# Side-chain replacements in a minibinder for the SUVH5 YDG domain

How can a small helical protein cover a surface where greasy side chains lie among acidic groups and exposed backbone? Burying nonpolar atoms is favorable, but polar groups that lose their water need new partners. This is the problem posed by a site on the YDG domain of SUVH5, a histone H3 lysine-9 methyltransferase from Arabidopsis thaliana.

Target sequence: GTVPGVEVGDEFQYRMELNLLGIHRPSQSGIDYMKDDGGELVATSIVSSGGYNDVLDNSDVLIYTGQGGNVGKKKNNEPPKDQQLVTGNLALKNSINKKNPVRVIRGIKNTTLQSSVVAKNYVYDGLYLVEEYWEETGSHGKLVFKFKLRR

Starting binder, 72 residues: QTAAETVRELYALLQRLFADFLRGELRAAGPTEPSDDQRAFQRDFLGRAYRLAQLVGARREKAMLEREELRQ

The predicted pose of the binder on its target:
């Protein structure tokens, strides 16, 4: 749901600021979730970044790439693997039928090397519903999940 | 609960979380003195955190007062 006092368009520099205000708790993970009354994982917020080839446009639709499988993690030198429908990915899938709102935070990439002014790395973009998910074969030949969210 | 009480609770929570964050960062620095860059980061983070808490608190208070007015 909403976080009182936090408005669409608010900007943040650090992941910890999102945690402190209750917007998005994980410091590293892009998907935050909780257990519902039945013990199922449901998503509460996501951080969308350009590192996963997410489609960021001016429409009400966001295509979000699932976690895992070493997608976008070039420093690890681990081979790509199929993503799994566990933790955050499972939570996003379960949110389709649960129809719960999911907070979306968008990452902003610094555009210059003089980004010693490292302000405004994140923007709160409001509440979305997860409409569907599907599998694609990534450029590395392994499965990735895609989630369609709508404002 | 009044809007002022809610704002005070938010500030208290944020202050406690900031104190815990700072304590963790200082321990993570290890046995050496923090660098000038680490000290600058700590001051910047604390300042930003207080400004965010003030903004969020003010917005929550305004929203609660507006809801109170509409109920009349």
């Amino acid at each position: 749901g909403t976080v009182p006092g936090v408005e669409v368009g608010d900007e943040f520099q650090y992941r910890m600021e999102l945690n402190l205000l209750g917007i998005h708790r994980p410091s590293q993970s892009g998907i935050d979730y909780m257990k519902d009354d039945g013990g199922e994982l449901v998503a509460t917020s996501i951080v969308s970044s350009g590192g996963y080839n997410d489609v960021l446009d001016n429409s009400d639709v966001l295509i979000y790439t699932g976690q895992g499988g070493n997608v976008g993690k070039k420093k690890n030198n681990e081979p790509p693997k199929d993503q799994q429908l566990v933790t955050g990915n499972l939570a996003l899938k379960n949110s389709i039928n649960k129809k719960n709102p999911v907070r979306v935070i968008r990452g902003i990439k610094n555009t210059t090397l003089q980004s010693s002014v490292v302000a405004k790395n994140y923007v709160y973009d409001g509440l979305y519903l997860v409409e569907e998910y599907w599998e694609e074969t990534g450029s590395h030949g392994k499965l990735v999940f895609k989630f369609k969210l709508r404002r | 609960q009044t809007a002022a009480e809610t704002v005070r609770e938010l500030y208290a929570l944020l202050q406690r979380l900031f104190a815990d964050f700072l304590r963790g960062e200082l321990r993570a620095a290890g046995p050496t003195e923090p660098s000038d860059d680490q000290r600058a980061f700590q001051r910047d983070f604390l300042g930003r955190a207080y400004r965010l808490a003030q903004l969020v608190g003010a917005r929550r208070e305004k929203a609660m007062l507006e809801r109170e007015e509409l109920r009349q």

All structures and outcomes here come from a structure prediction model, with nothing measured in a laboratory. Each candidate is made from the reference, the best design so far, and compared with it. Residues belong to the binder unless marked as the target's.

1. The starting design has no reliably modelled position on the target, so its contacts are unknown. What do F41V and V56Y, both in helix 2, do for it? The candidate ranks about the same and is set aside. Shrinking one side chain and enlarging the other leaves the placement uncertain.

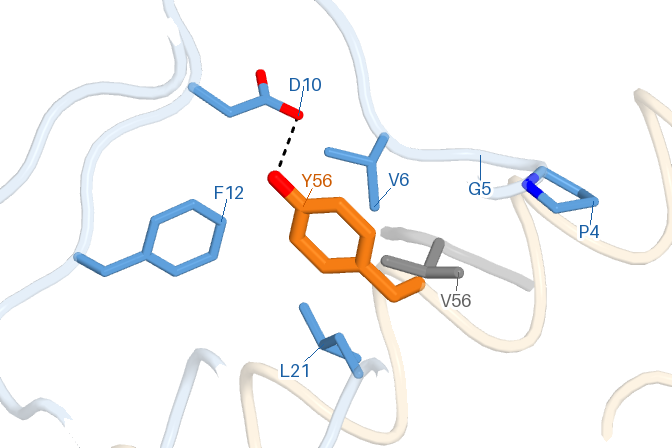
V56Y near target P4, G5, F12 and L21, with the old side chain gray, the new one orange and target residues blue. Dashes in these pictures mark polar contacts in a single prediction; the discussion ignores those that don't recur across predictions.

2. What follows from exchanging two charged residues of helix 2 for aromatics, D44W and R60F? Predicted affinity is lower, and the start remains the reference. Neither design docks convincingly, so contacts cannot explain the difference.

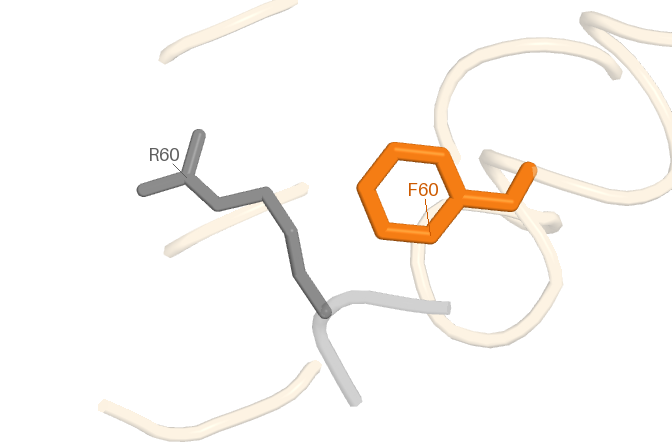
R60F, with the old binder laid onto the new pose and no target residue near enough to draw.

3. How does the start respond to L13K in helix 1 with F41L in helix 2? Predicted binding is far stronger, and this candidate becomes the reference. The binder now has a definite position: K13 lies against target L20 and hydrogen-bonds to the backbone of target N19 and L20, while L41 meets target Y14. Lysine plausibly suits this spot because its hydrocarbon stem can cover a leucine while its amine reaches backbone carbonyls, although this pair alone cannot apportion the credit.

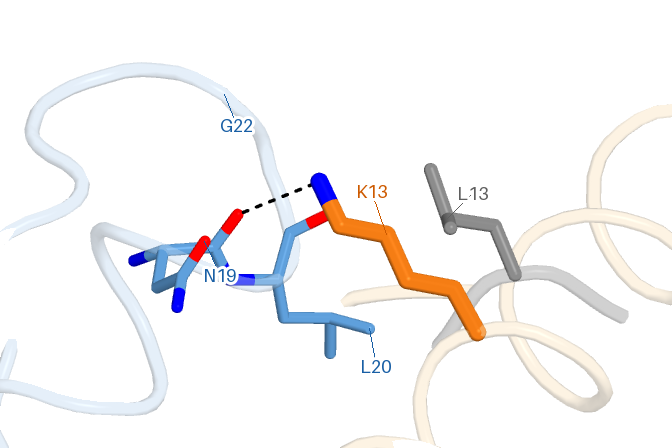
L13K beside target N19, L20 and G22, with the old binder laid onto the new pose.

4. L41 rests against target Y14. What happens when L41F restores the original ring? Predicted affinity is higher, and the replacement is kept. F41 still meets target Y14, probably offering it a broader aromatic surface. Elsewhere, L52 gains contact with target L21, and L17 loses target M16. This reference differs from the start only by L13K, so that replacement is enough to give a well-defined complex.

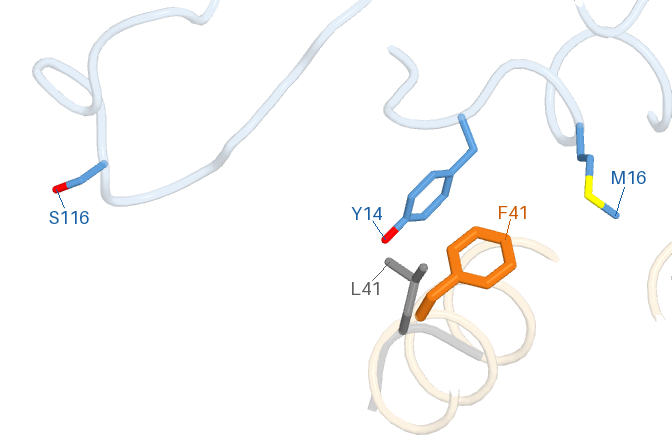
L41F with target Y14, M16 and S116.

5. G24 in helix 1 has no lasting target contact, whereas V56 sits against target G5 and L21. What is the effect of G24K with V56T? Predicted binding is essentially unchanged, and the reference stands. K24 finds no partner, and T56 only grazes target P4, G5 and L21. L10 picks up target L20 as L52 lets go of target L21. Threonine is shaped much like valine, which may explain the tolerance.

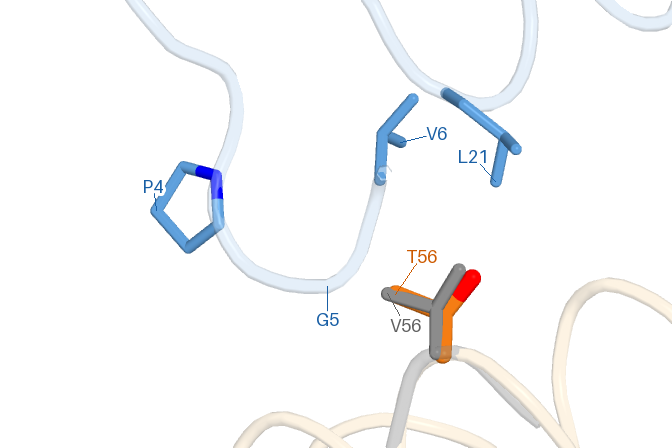
V56T with target P4, G5, V6 and L21.

6. F21 in helix 1 leans on target M16. Does adding a hydroxyl through F21Y matter? The candidate ranks level with the reference and is not kept. Y21 holds the same contact, although L52 loses target L21. The ring common to both residues seems to be what the methionine uses.

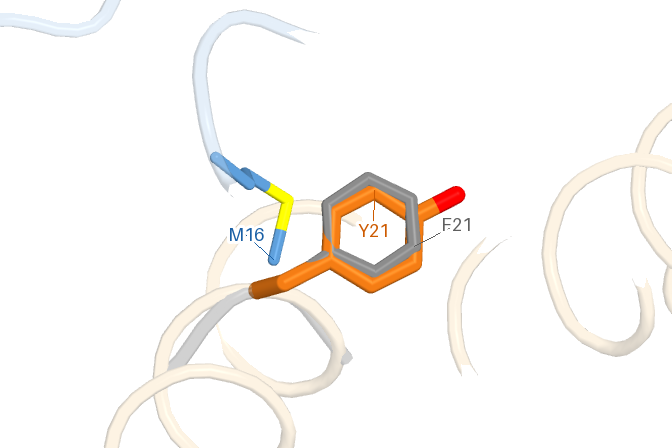
F21Y beside target M16.

7. V56 touches target G5 and L21, and R60, a turn further along helix 2, lies against target P4 and hydrogen-bonds to its backbone. How do V56L and R60W fare together? Predicted binding is far weaker, so both are dropped. The model can no longer place the binder reliably. Tryptophan may fail to reproduce arginine's hydrogen bond, or leucine may fit poorly against the target loop.

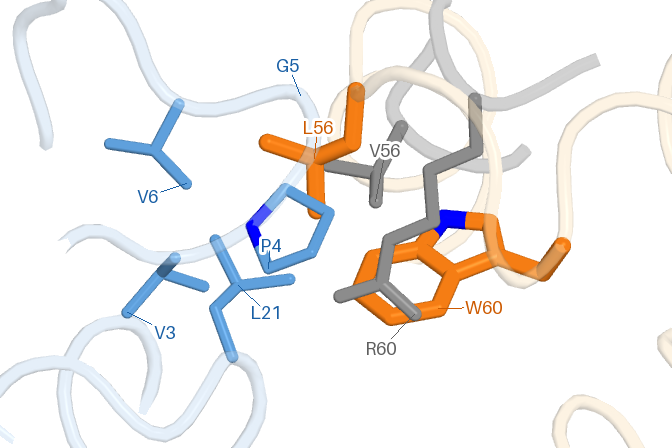
V56L and R60W with target V3, P4, G5, V6 and L21.

8. D44 touches and hydrogen-bonds to target Y14, while M64, also in helix 2, has no steady partner. What comes of D44E with M64E? The candidate ranks far lower and is discarded. E44 keeps target Y14 and even adds a hydrogen bond to target Q13, but F21 loses target M16, F45 loses target Y14, and R48 no longer lies against target E17. The longer side chain may disturb the surrounding fit, or the added charge at 64 may be unfavorable near an acidic site. An extra hydrogen bond does not guarantee a better interface.

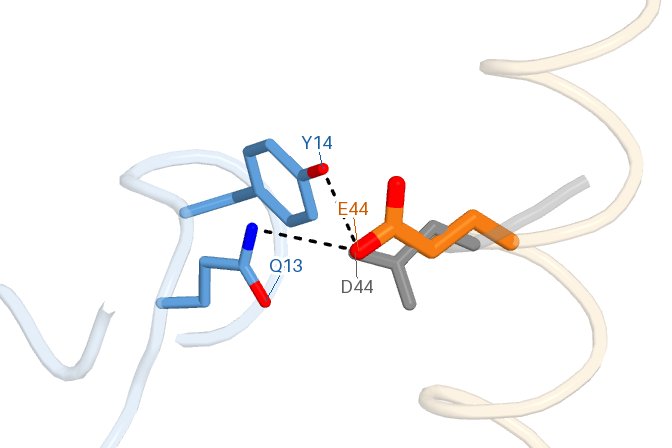
D44E with target Q13 and Y14.

9. K13 bonds to the backbone of target N19 and L20, and F45 in helix 2 covers target Y14, M16 and E17. What do K13E and F45Y do? Predicted affinity is far lower, and the reference is retained. No dependable complex emerges. Glutamate cannot donate lysine's hydrogen bonds, which is a likely cause, though the new hydroxyl at 45 could also be hard to accommodate.

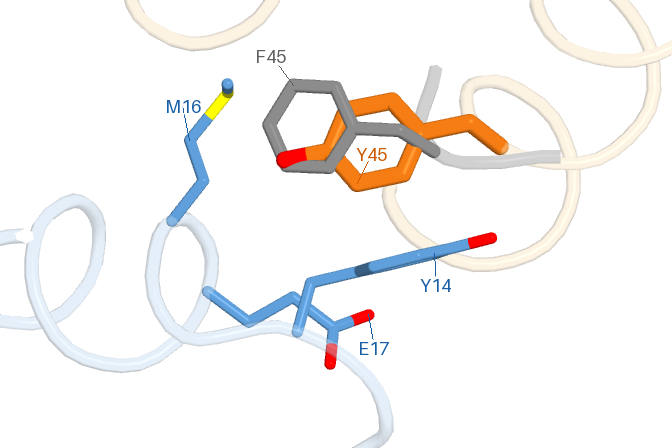
F45Y with target Y14, M16 and E17.

10. Neither E33 in the loop nor Q38 in helix 2 consistently touches the target. Where does a candidate with E33R and Q38H rank? It ranks about the same and is not adopted. Both new residues stay out of the interface, presumably why even a charge reversal matters little. L10 gains target L20, and L52 loses target L21.

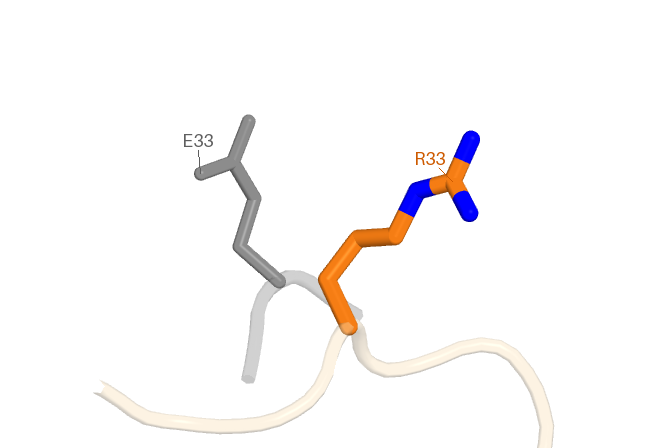
E33R, with no target residue close enough to draw.

11. L17 in helix 1 contacts target N19 and L20. What does moving its branch point, through L17I, accomplish? Predicted affinity holds steady, so the reference keeps leucine. I17 reaches target M16 as well, as does F41, while L10 gains target L20 and L52 loses target L21. Either isomer appears to supply adequate nonpolar cover.

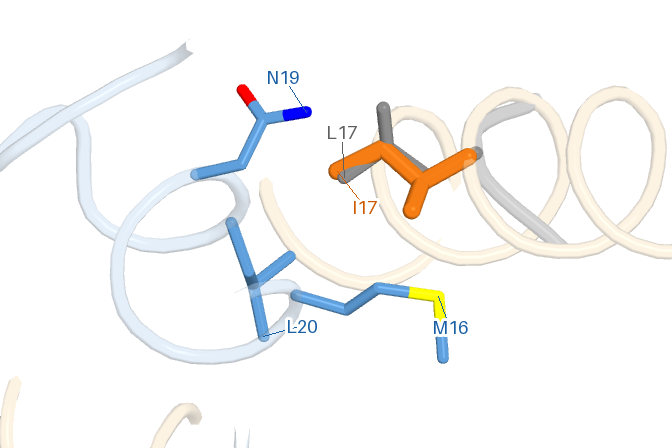
L17I with target M16, N19 and L20.

12. In helix 2, L52 touches target F12, E17 and L21. R59 lies along target G5 and E7, hydrogen-bonds to the backbone of that glycine and forms salt bridges with target E7 and D10. What is the result of L52N with R59S? Predicted binding is far weaker, and neither is kept. The binder's position becomes uncertain. Serine lacks arginine's reach and charge, and asparagine offers less nonpolar surface than leucine, so either could contribute.

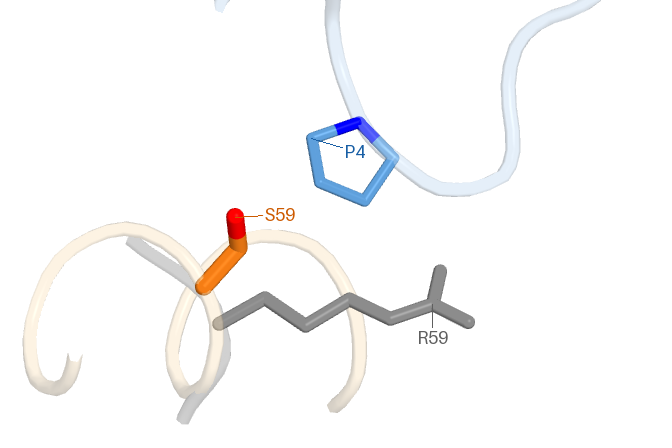
R59S and target P4, with the old binder laid onto the new pose.

13. K13 hydrogen-bonds to the backbone of target N19 and L20, and D44 to target Y14. How does the design take K13I with D44S? It ranks far lower, leaving the reference in place. There is no trustworthy docking. Isoleucine, like the starting leucine, has no side-chain donor, which fits a need for lysine's amine, but S44 may share the blame.

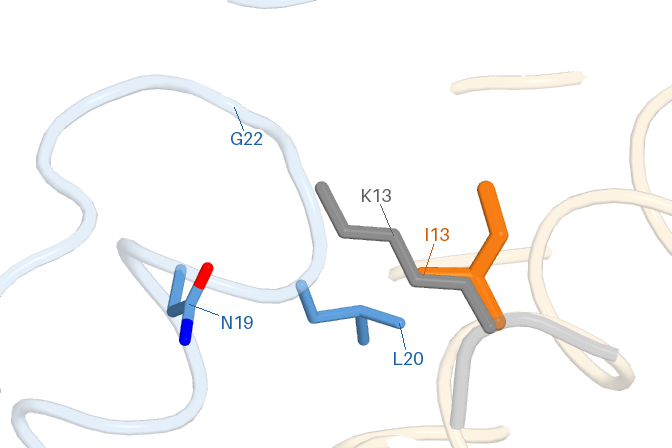
K13I with target N19, L20 and G22.

14. D44 pairs with target Y14, and V56 with target G5 and L21. What if D44I makes the first nonpolar and V56Q makes the second polar? Predicted affinity is far lower, and the pair is rejected. The model settles on no clear arrangement. Isoleucine cannot make aspartate's hydrogen bond, and glutamine may be too long for valine's place; the two effects cannot be separated.

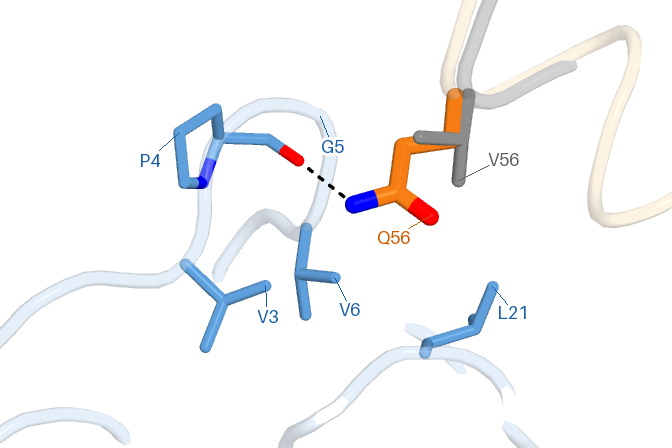
V56Q with target V3, P4, G5, V6 and L21.

15. R59 engages target G5, E7 and D10. What does R59T do alone? Predicted binding is far weaker, so arginine stays. This single replacement is enough to leave the binder without a reliable position. The likely reason is that short, neutral threonine cannot span the backbone and carboxylates of that part of the target.

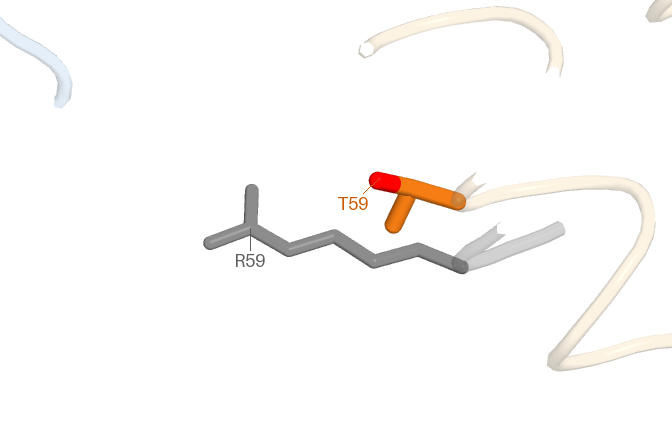
R59T, with the old binder laid onto the new pose and no target residue within drawing range.

16. F45 covers target Y14, M16 and E17, while R59 pairs with target E7 and D10. How do F45I and R59Q compare? The candidate ranks far lower and goes no further. Its placement is unresolved. Glutamine retains some length and can donate hydrogen bonds, but has no charge for salt bridges. That may suffice to explain the drop, so the cost of losing the ring at 45 is unknown.

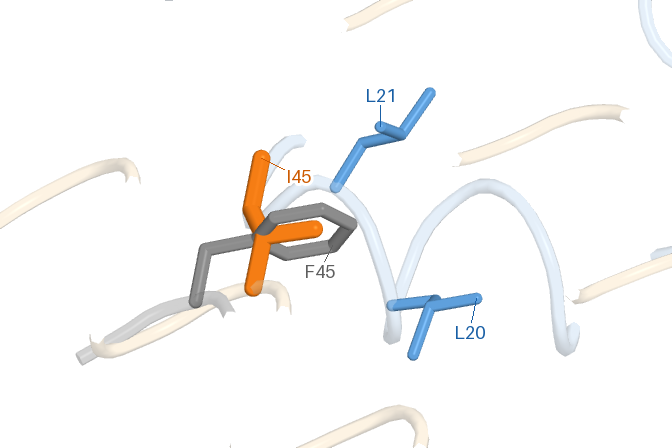
F45I with target L20 and L21, the old binder laid onto the new pose.

17. In helix 1, L14 only brushes target L20, and L17 contacts target N19 and L20. What does L14A with L17I give? Predicted affinity is slightly higher, and both enter the reference. A14 sits against target L20, and I17 meets target M16, N19 and L20. L10 gains target L20, F18 and F41 gain target M16, and L52 loses target L21. Because L17I alone is neutral, the small gain seems to need alanine, by itself or with I17, perhaps because less bulk lets the helix settle closer.

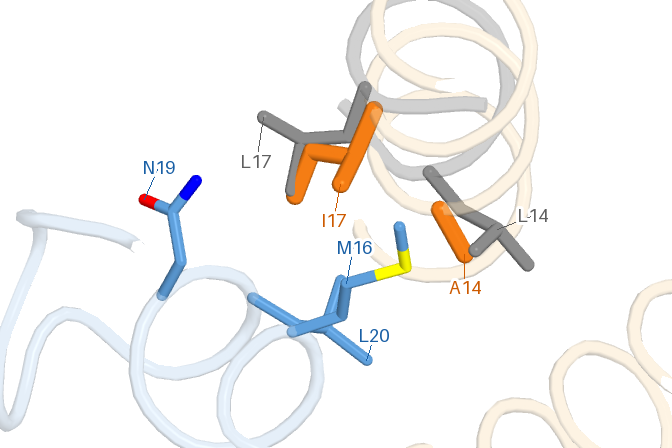
L14A and L17I with target M16, N19 and L20.

18. F41 now touches target Y14 and M16, and L52 touches target F12 and E17. What happens with the more polar pair F41Y and L52H? Predicted binding is about the same, and the reference is unchanged. Y41 keeps the same partners, while H52 keeps leucine's, reaches target L21 and hydrogen-bonds to target E17. The new bond may only repay the cost of taking polar groups out of water.

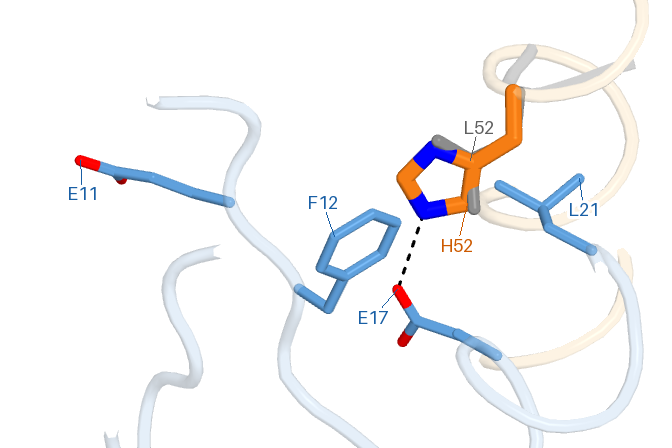
L52H with target E11, F12, E17 and L21.

The best design overall is candidate 17, which carries L13K, L14A and L17I. It ranks far higher than the start and has a confidently predicted interface.

Final sequence: QTAAETVRELYAKAQRIFADFLRGELRAAGPTEPSDDQRAFQRDFLGRAYRLAQLVGARREKAMLEREELRQ

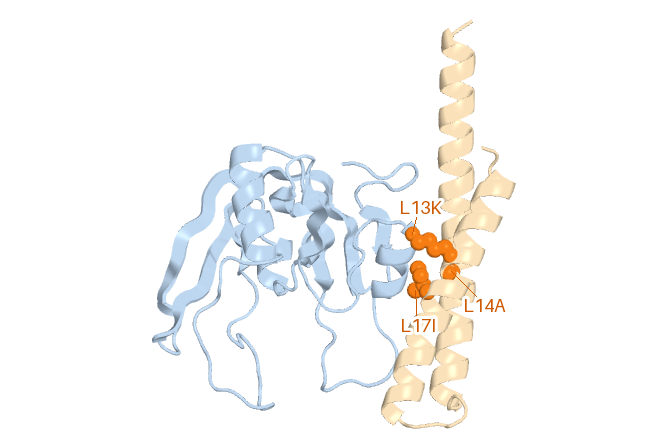
The whole final complex, with the target pale blue, the binder pale orange and side chains that differ from the start as orange spheres.

The predictions favor a nonpolar center flanked by long, positively charged side chains. The clearest evidence is for K13, which bonds to the backbone of target N19 and L20, and R59, which engages target G5, E7 and D10. In the center, L10, A14 and I17 cover target L20, with a slight preference for a small residue at 14, while F18, F21, F41 and F45 gather around target M16, the last two also meeting target Y14. An aromatic ring is favored over leucine at 41, and tyrosine is tolerated at 21 and, alongside H52, at 41.

Along helix 2, the modelled interface also uses D44 at target Y14, R48 in a salt bridge with target E17, leucine or histidine at 52, a compact valine or threonine at 56, and R60 at target P4. These preferences are less certain, since R48 is never varied and the others change only in pairs. The predictions argue against nonpolar or acidic residues at 13 and shorter, neutral ones at 59, and they suggest caution in enlarging 56 or replacing D44, F45 or R60.